Designing an antibody Fv against ribosomal protein bS18

The target is the bacterial small ribosomal subunit protein bS18: MAIKRPARRRVCYYCENKKEPDYKNYEELRQFMTDRARIKSRRQTGLCNKHQKRLALQIKRARQLALLPYVVV

The starting Fv, numbered sequentially along each chain, is: VH: EVQLVESGGGLVQPGGSLRLSCAASGFTISDQNMHWVRQAPGKGLEWVASIVSKIGKTSYADSVKGRFTISADTSKNTAYLQMNSLRAEDTAVYYCARHTPLGMDYWGQGTLVTVSS VL: DIQMTQSPSSLSASVGDRVTITCRASQSSLLEVAWYQQKPGKAPKLLIYSASTLHSGVPSRFSGSRSGTDFTLTISSLQPEDFATYYCQQSYGLPATFGQGTKVEIK

Backbone model:
């Protein structure tokens, strides 16, 4: 049995706000990207696994529409 | 083969209206962002308006907000710029361009709008 | 809004010269920059997208680079056909703003 730890971790933004990642709201997605246009890791975003995967898909769609940048070297 | 053809330019009096068309071929207009970019005689490029058809989002330069309206008709594969309350400073060649992750890779030939008494 | 400040406004150079044009963005976050060439009476043509990637069919003498908020277009050996005006464009989301342009004249 694992020792129960205090619940001090961040709650997933999309779960807490009852929202989903949406490329149509690409401006909101920006908070989950670095200055070099990489998608932040789950550790950095605090998103649950499900919403992290959906975020990545929606950012890809926004990039295809030239609304968000691709990674720049 | 991708092509963009602008039409509808001409001479108009101040306060008048004009509608520009941008007929697209070789791609589906609703799959791409479309822009109007103008160039006054002897001047640089000025972005005017954009439409992202996939999400129904439009955006305008401050200089044209409230006077110009960008739209697209998917059934005709054509973008439009409705220009109302025209001013002398709106005199320019108006280009349409498609915007992809490769940048604004295709431009039309431009259509001249002259606003003069 | 992101402002793109392009310099110089014009330059004169000889065939074979190395030419450098700079575009400075007013902020550093989430930038995407493209470069365009425009000849008199013609529509602009895309040269470079994503700061440094050559568009198809663009001669290899053209290159683009980035350092912080400074974006550079370089023509390594100027040719007679490169006489034109060059524009940078920031196209991160909307609006899609342009620099003021640089006219390249051949001596």
């Amino acid at each position: 049995m694992a020792i129960k730890r205090p619940a001090r971790r961040r709650v997933c933004y999309y779960c807490e706000n009852k929202k989903e990642p949406d490329y149509k709201n690409y401006e909101e997605l920006r908070q989950f990207m670095t200055d070099r246009a990489r998608i932040k890791s789950r550790r950095q975003t605090g998103l649950c696994n499900k919403h992290q995967k959906r975020l990545a898909l929606q950012i890809k769609r926004a990039r295809q529409l030239a609304l968000l940048p691709y990674v720049v070297v | 083969e991708v092509q963009l053809v602008e039409s509808g330019g001409g001479l108009v009096q101040p306060g008048g209206s004009l509608r520009l068309s941008c007929a697209a071929s070789g791609f589906t207009i609703s799959d791409q962002n479309m822009h109007w970019v103008r160039q006054a005689p002897g001047k640089g490029l000025e972005w005017v308006a954009s439409i992202v058809s996939k999400i129904g989002k439009t955006s305008y330069a401050d200089s044209v907000k409230g006077r110009f309206t960008i739209s697209a008709d998917t059934s005709k594969n054509t973008a439009y710029l409705q220009m109302n309350s025209l001013r002398a400073e709106d005199t320019a060649v108006y280009y349409c361009a498609r915007h992809t992750p490769l940048g604004m890779d295709y431009w039309g030939q431009g259509t001249l709008v002259t606003v003069s008494s | 809004d992101i402002q793109m400040t392009q310099s110089p406004s014009s330059l004169s150079a000889s065939v074979g010269d190395r030419v450098t044009i700079t575009c400075r963005a007013s902020q550093s976050s989430l930038l995407e920059v493209a470069w365009y060439q425009q000849k008199p009476g013609k529509a602009p043509k895309l040269l470079i997208y994503s700061a440094s990637t050559l568009h198809s069919g663009v001669p290899s003498r053209f290159s683009g680079s980035r350092s912080g908020t400074d974006f550079t277009l370089t023509i390594s050996s100027l040719q007679p056909e490169d006489f034109a005006t060059y524009y940078c464009q920031q196209s991160y989301g909307l609006p899609a703003t342009f620099g003021q342009g640089t006219k390249v004249e051949i001596k």

Nothing here was measured: the structures are computed, and every binding outcome is inferred from them.

Trial 1 combines the heavy-chain replacements H:K57F and H:T100I with the light-chain replacement L:S29K. Judged against the parent sequence, meaning the best design so far, they confer diminished predicted binding. In the parent, H:K57 hydrogen-bonds to Y26 and forms a salt bridge with E27 (target residues carry no prefix), while H:T100 and L:S29 only graze A66 and D35, respectively. Phenylalanine can make neither polar bond, a plausible cost, but the variant cannot be placed reliably on the target. The parent stays.

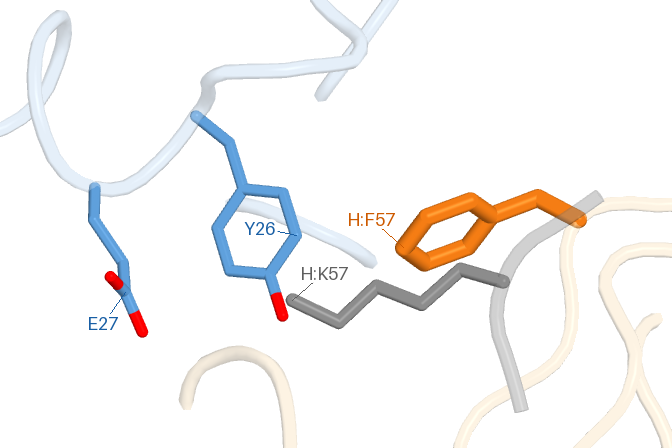
H:K57F beside Y26 and E27, with the old side chain gray, the new one orange and target residues blue. The close-ups each come from a single predicted structure, whose polar contacts are dashed; a bond that most other predictions lack is treated as absent in the text.

Trial 2 pairs H:K54L with L:S28D, and this binder is predicted to engage the target less tightly than the parent sequence. H:K54 originally rests against L65, and L:S28 brushes D35. An aspartate near D35 might be repelled, though no dependable model of the complex shows this. Neither replacement is kept.

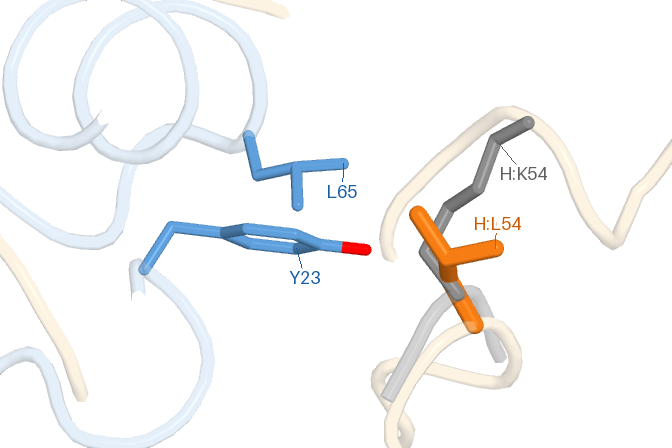
H:K54L with target residues Y23 and L65.

Trial 3 installs H:K54S and L:Y92W, giving what is expected to be an inferior binder. Serine offers L65 less surface than lysine does. Tryptophan is bulkier than L:Y92, which hydrogen-bonds to R30 and lies against R30, L68 and P69. Either change could matter, and the new binding geometry is uncertain. Both are dropped.

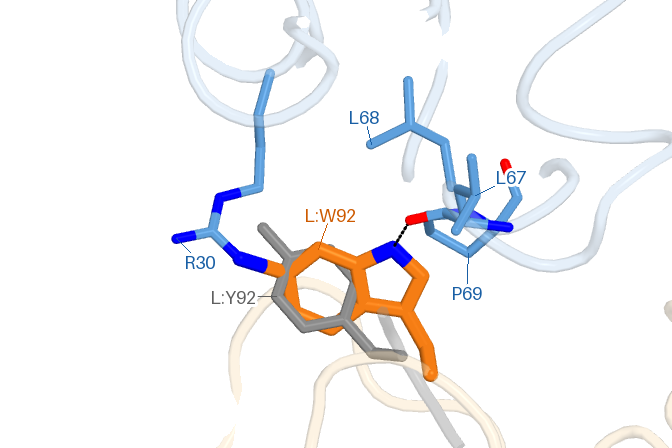
L:Y92W among target residues R30, L67, L68 and P69.

Trial 4 makes H:N33Q alone, which seems to favor complex formation in the predictions, relative to the parent sequence. Asparagine hydrogen-bonds to the backbone of L65; glutamine, one methylene longer, reaches the backbone of both L65 and A66. That reach probably outweighs the packing lost between H:V52 and L67 and between H:K54 and L65. H:N33Q is carried forward.

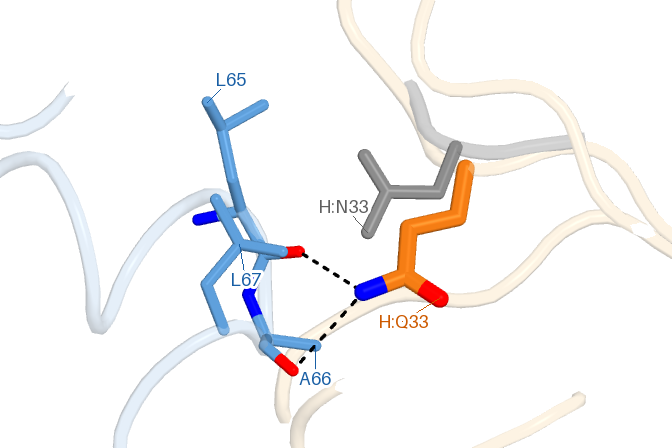
H:N33Q beside target residues L65, A66 and L67.

Trial 5 introduces H:Q32K and H:K54I, which confer weaker predicted binding than the parent sequence has. Both original residues only skim L65, and H:K54 also skims Y23. With no trustworthy placement of the variant, these faint contacts do not explain the result. The parent stands.

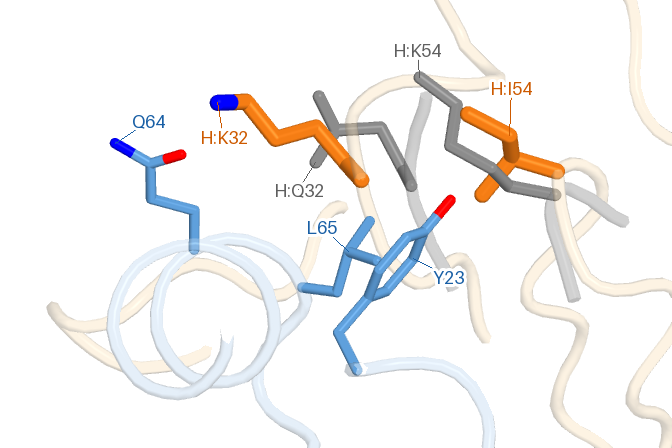
H:K54I and H:Q32K with target residues Y23, Q64 and L65.

Trial 6 brings H:I55E and H:P101N, and the binder is modelled to hold the target far less tightly. In the parent sequence, H:I55 lies against Y23 and K24, and H:P101 against Q64 and Y70. Polar side chains may suit these partly aromatic surfaces poorly, although the new contacts are unresolved. The pair is discarded.

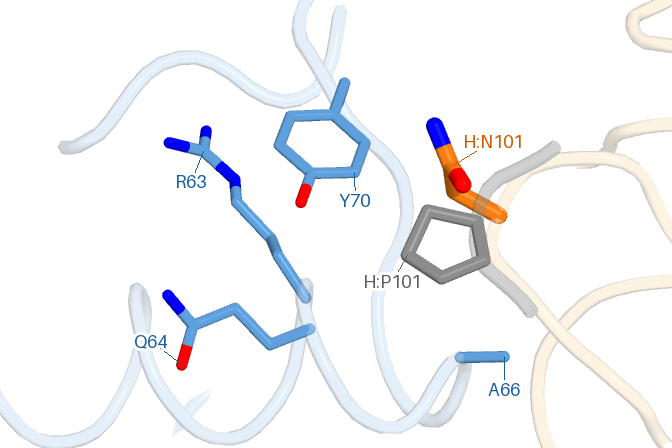
H:P101N with target residues R63, Q64, A66 and Y70.

In trial 7, with H:K57Y installed, the binder is predicted to prove inferior. The lysine in the current parent sequence presses against Y26, whereas tyrosine hardly reaches it. A flexible, positive side chain seems to fit better than a ring here, perhaps helped by the acidic E27 nearby. Lysine stays.

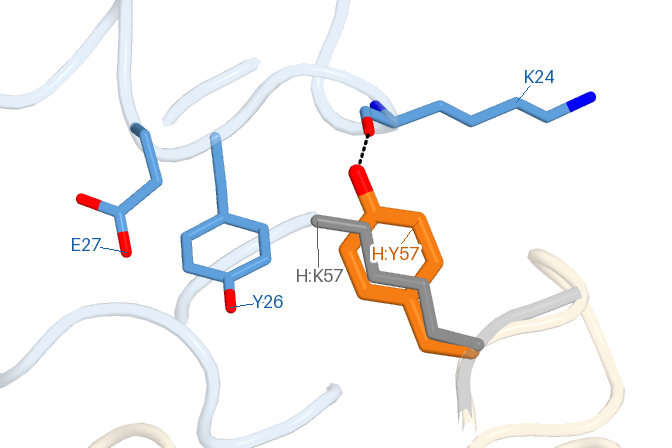
H:K57Y near target residues K24, Y26 and E27.

Trial 8 tests L:S91D, which appears to strongly disfavor the computed complex relative to the parent sequence. Serine makes only glancing contact with A66, and the variant finds no reliable binding position. One possible reason is the cost of stripping water from a carboxylate that has no charged partner. Serine is retained.

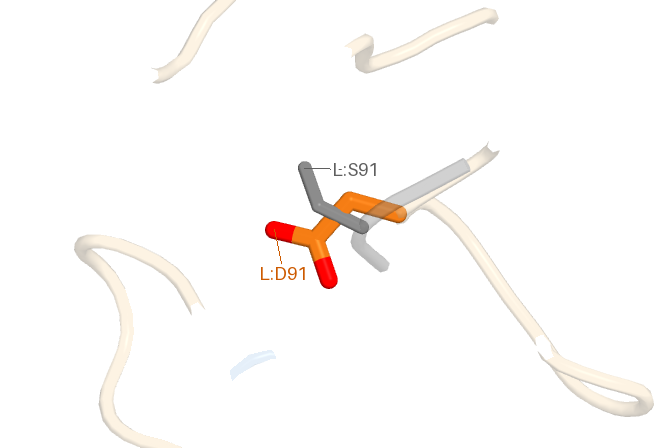
L:S91D laid onto the earlier design's pose, with no target residue close enough to draw.

Trial 9 combines H:K54V and H:P101V, which diminish predicted binding compared with the parent sequence. H:K54 is marginal to Y23 and L65, while H:P101 sits against Q64 and Y70. Valine is also nonpolar but lacks the ring that restrains proline's backbone, so loop shape may matter. The variant's placement is too uncertain to tell, and neither change is kept.

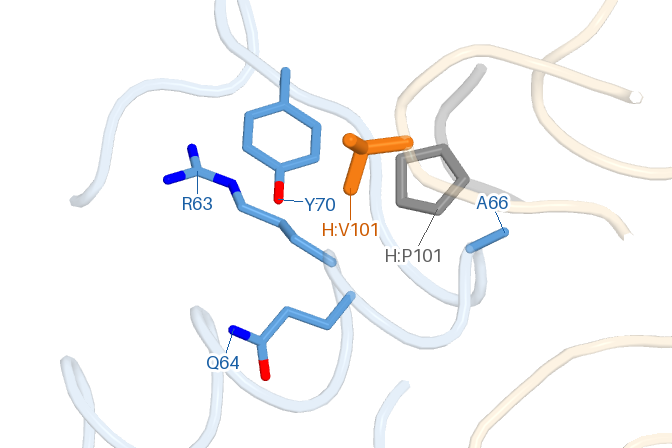
H:P101V with target residues R63, Q64, A66 and Y70.

In trial 10, the binder bearing H:T58S and H:H99L is predicted to engage the target more tightly than the parent sequence. Neither residue at H:58 makes lasting target contact. Histidine at H:99 only grazes A66, but leucine settles against it, a natural match for alanine's methyl group. H:K54 also regains its packing with L65, while L:G93 loses a backbone hydrogen bond with A66. The replacements' separate contributions are unknown, and both go forward.

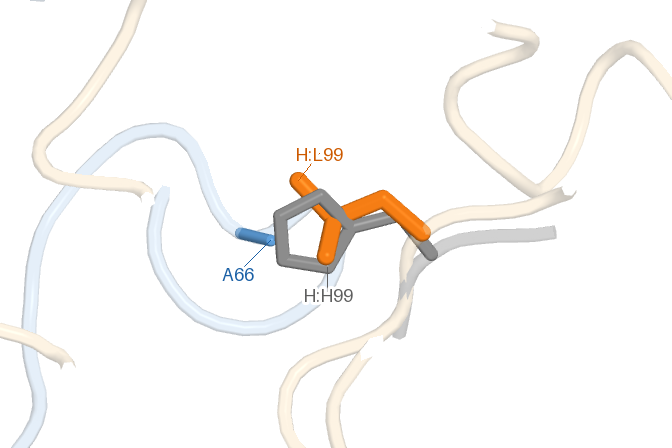
H:H99L beside target residue A66.

Trial 11 installs H:Q33V, and the binder is expected to be far inferior. Valine is short, branched and unable to reproduce glutamine's hydrogen bonds to the backbone of L65 and A66. No convincing complex emerges, but together with trial 4 this suggests that the position needs both reach and a polar tip. Glutamine remains.

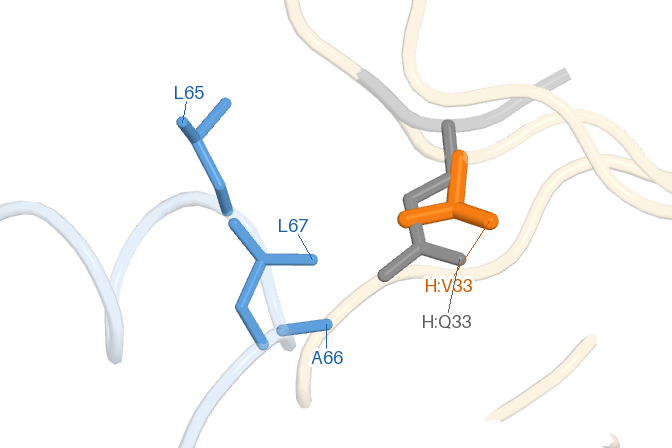
H:Q33V with target residues L65, A66 and L67.

Trial 12 pairs H:K54E with L:E32M, which seem to favor the modelled complex relative to the parent sequence. Glutamate at H:54 gives up lysine's packing with L65 and merely brushes it and Y23. Methionine at L:32 keeps the P69 contact and adds A66, plausibly suiting this nonpolar patch better than a charge. Elsewhere, H:V52 now meets L65, L:L94 meets Y26, and H:K57 hydrogen-bonds to the K24 backbone. Both replacements join the parent sequence.

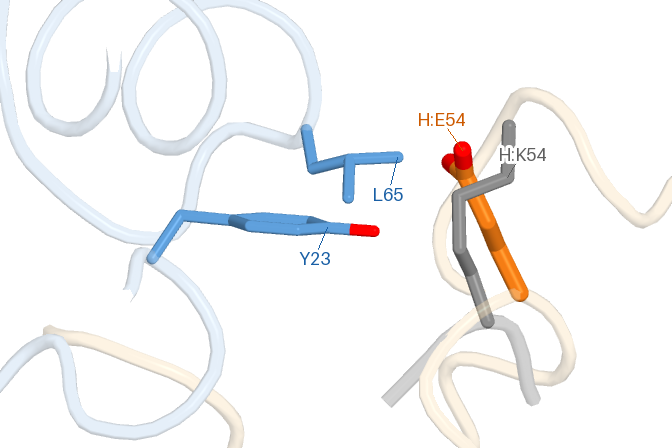
H:K54E with target residues Y23 and L65.

Trial 13 makes H:Q33I, H:L99I and L:G93F, which confer greatly diminished predicted binding. H:I33 touches A66 and L67 but lacks glutamine's hydrogen bonds, and H:I99 scarcely reaches A66. L:F93 leans on R30, whereas glycine made a backbone-to-backbone hydrogen bond with L67. L:M32 trades A66 for V72, and H:V52 and L:L94 lose their packing with L65 and Y26, respectively. The new nonpolar contacts apparently cannot repay these losses. The parent sequence is unchanged.

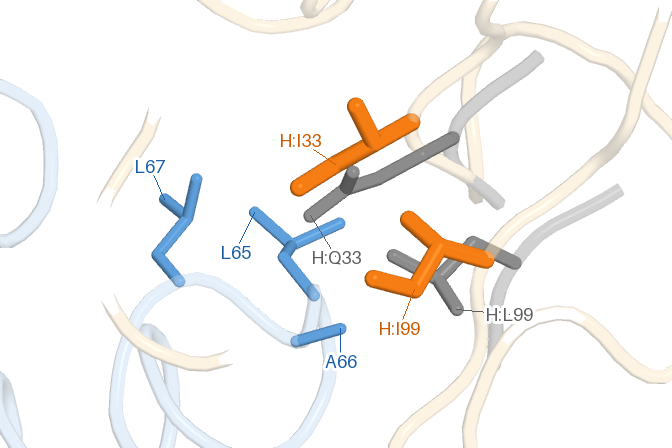
H:Q33I and H:L99I beside target residues L65, A66 and L67.

In trial 14, the binder bearing H:P101V, L:S28D and L:S29N is computed to bind far less tightly than the parent sequence. Valine keeps A66 and Y70 but loses Q64. Both serines originally skim R30; now L:D28 has no stable contact and L:N29 lies against D35. L:L31 gains A37 and P69, and H:K57 moves its hydrogen bond from K24 to Y26. However, H:V52 no longer packs with L65, nor H:L99 with A66, so a looser grip on Q64 to A66 may be responsible. The changes are set aside.

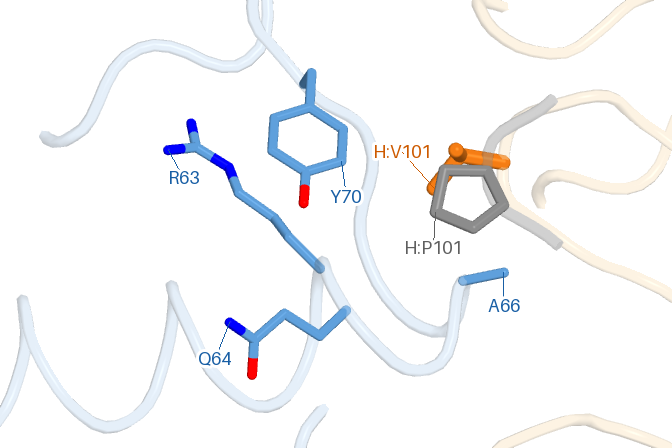
H:P101V among target residues R63, Q64, A66 and Y70.

Trial 15 installs H:D31N, H:L102K and L:Y92R, yielding a binder predicted to be superior. H:31 still only grazes L65, and H:102 still makes no consistent contact. Tyrosine at L:92 lies against R30 and L68; arginine keeps R30 and hydrogen-bonds to it through its own backbone, despite bringing like charges together. H:I55 gains L67 and L:M32 gains L68, while H:L99 loses its packing with A66, and L:L94 with Y26. These mixed changes point to no single cause. All three replacements are kept.

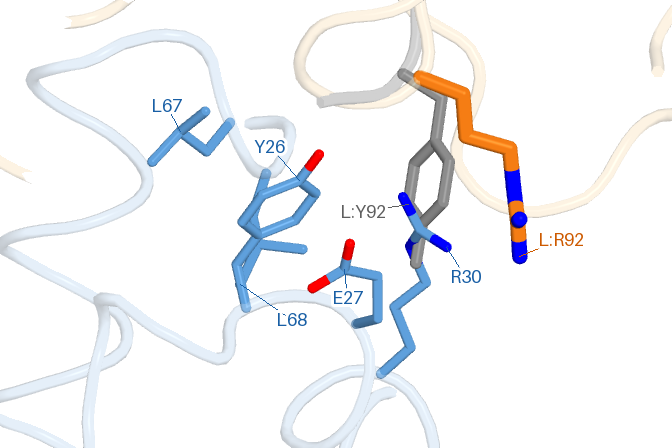
L:Y92R with target residues Y26, E27, R30, L67 and L68.

The best design overall comes from trial 15 and carries H:D31N, H:N33Q, H:K54E, H:T58S, H:H99L, H:L102K, L:E32M and L:Y92R. Its interface is modelled with confidence, and its predicted binding is far better than at the start.

Its sequence is: VH: EVQLVESGGGLVQPGGSLRLSCAASGFTISNQQMHWVRQAPGKGLEWVASIVSEIGKSSYADSVKGRFTISADTSKNTAYLQMNSLRAEDTAVYYCARLTPKGMDYWGQGTLVTVSS VL: DIQMTQSPSSLSASVGDRVTITCRASQSSLLMVAWYQQKPGKAPKLLIYSASTLHSGVPSRFSGSRSGTDFTLTISSLQPEDFATYYCQQSRGLPATFGQGTKVEIK

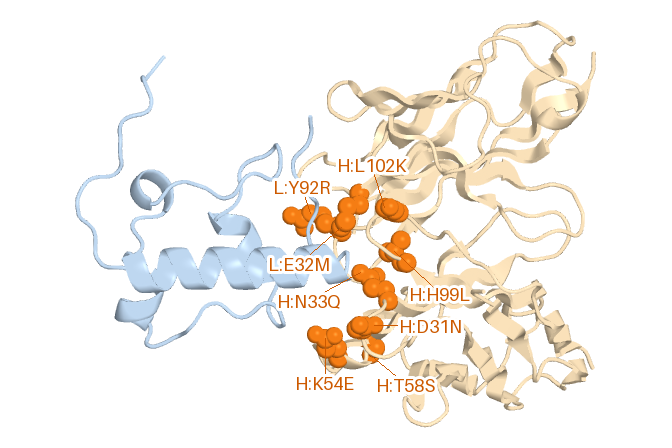
The final complex, with the target pale blue, the binder pale orange and side chains that differ from the start as orange spheres.

The predictions favor a binder that hydrogen-bonds to the target backbone from L65 to L67 and covers the surrounding side chains with nonpolar groups. Glutamine at H:33 has the clearest support, and glycine at L:93 supplies backbone pairing with L67. Around them, H:V52 covers L65, H:P101 covers Q64, A66 and Y70, and L:M32 covers A66, L68 and P69.

Toward Y23 to E27, the favored design offers a hydrogen bond from H:E54, hydrophobic packing from H:I55, and a flexible, positive H:K57 that pairs with E27. L:L94 bonds to Y26 through its backbone, while L:L30 and L:R92 rest against R30.

Single replacements argue against valine at H:33, tyrosine at H:57 and aspartate at L:91. Less directly, because those changes came in groups, the predictions also favor leaving H:I55, H:P101 and L:G93 as they are.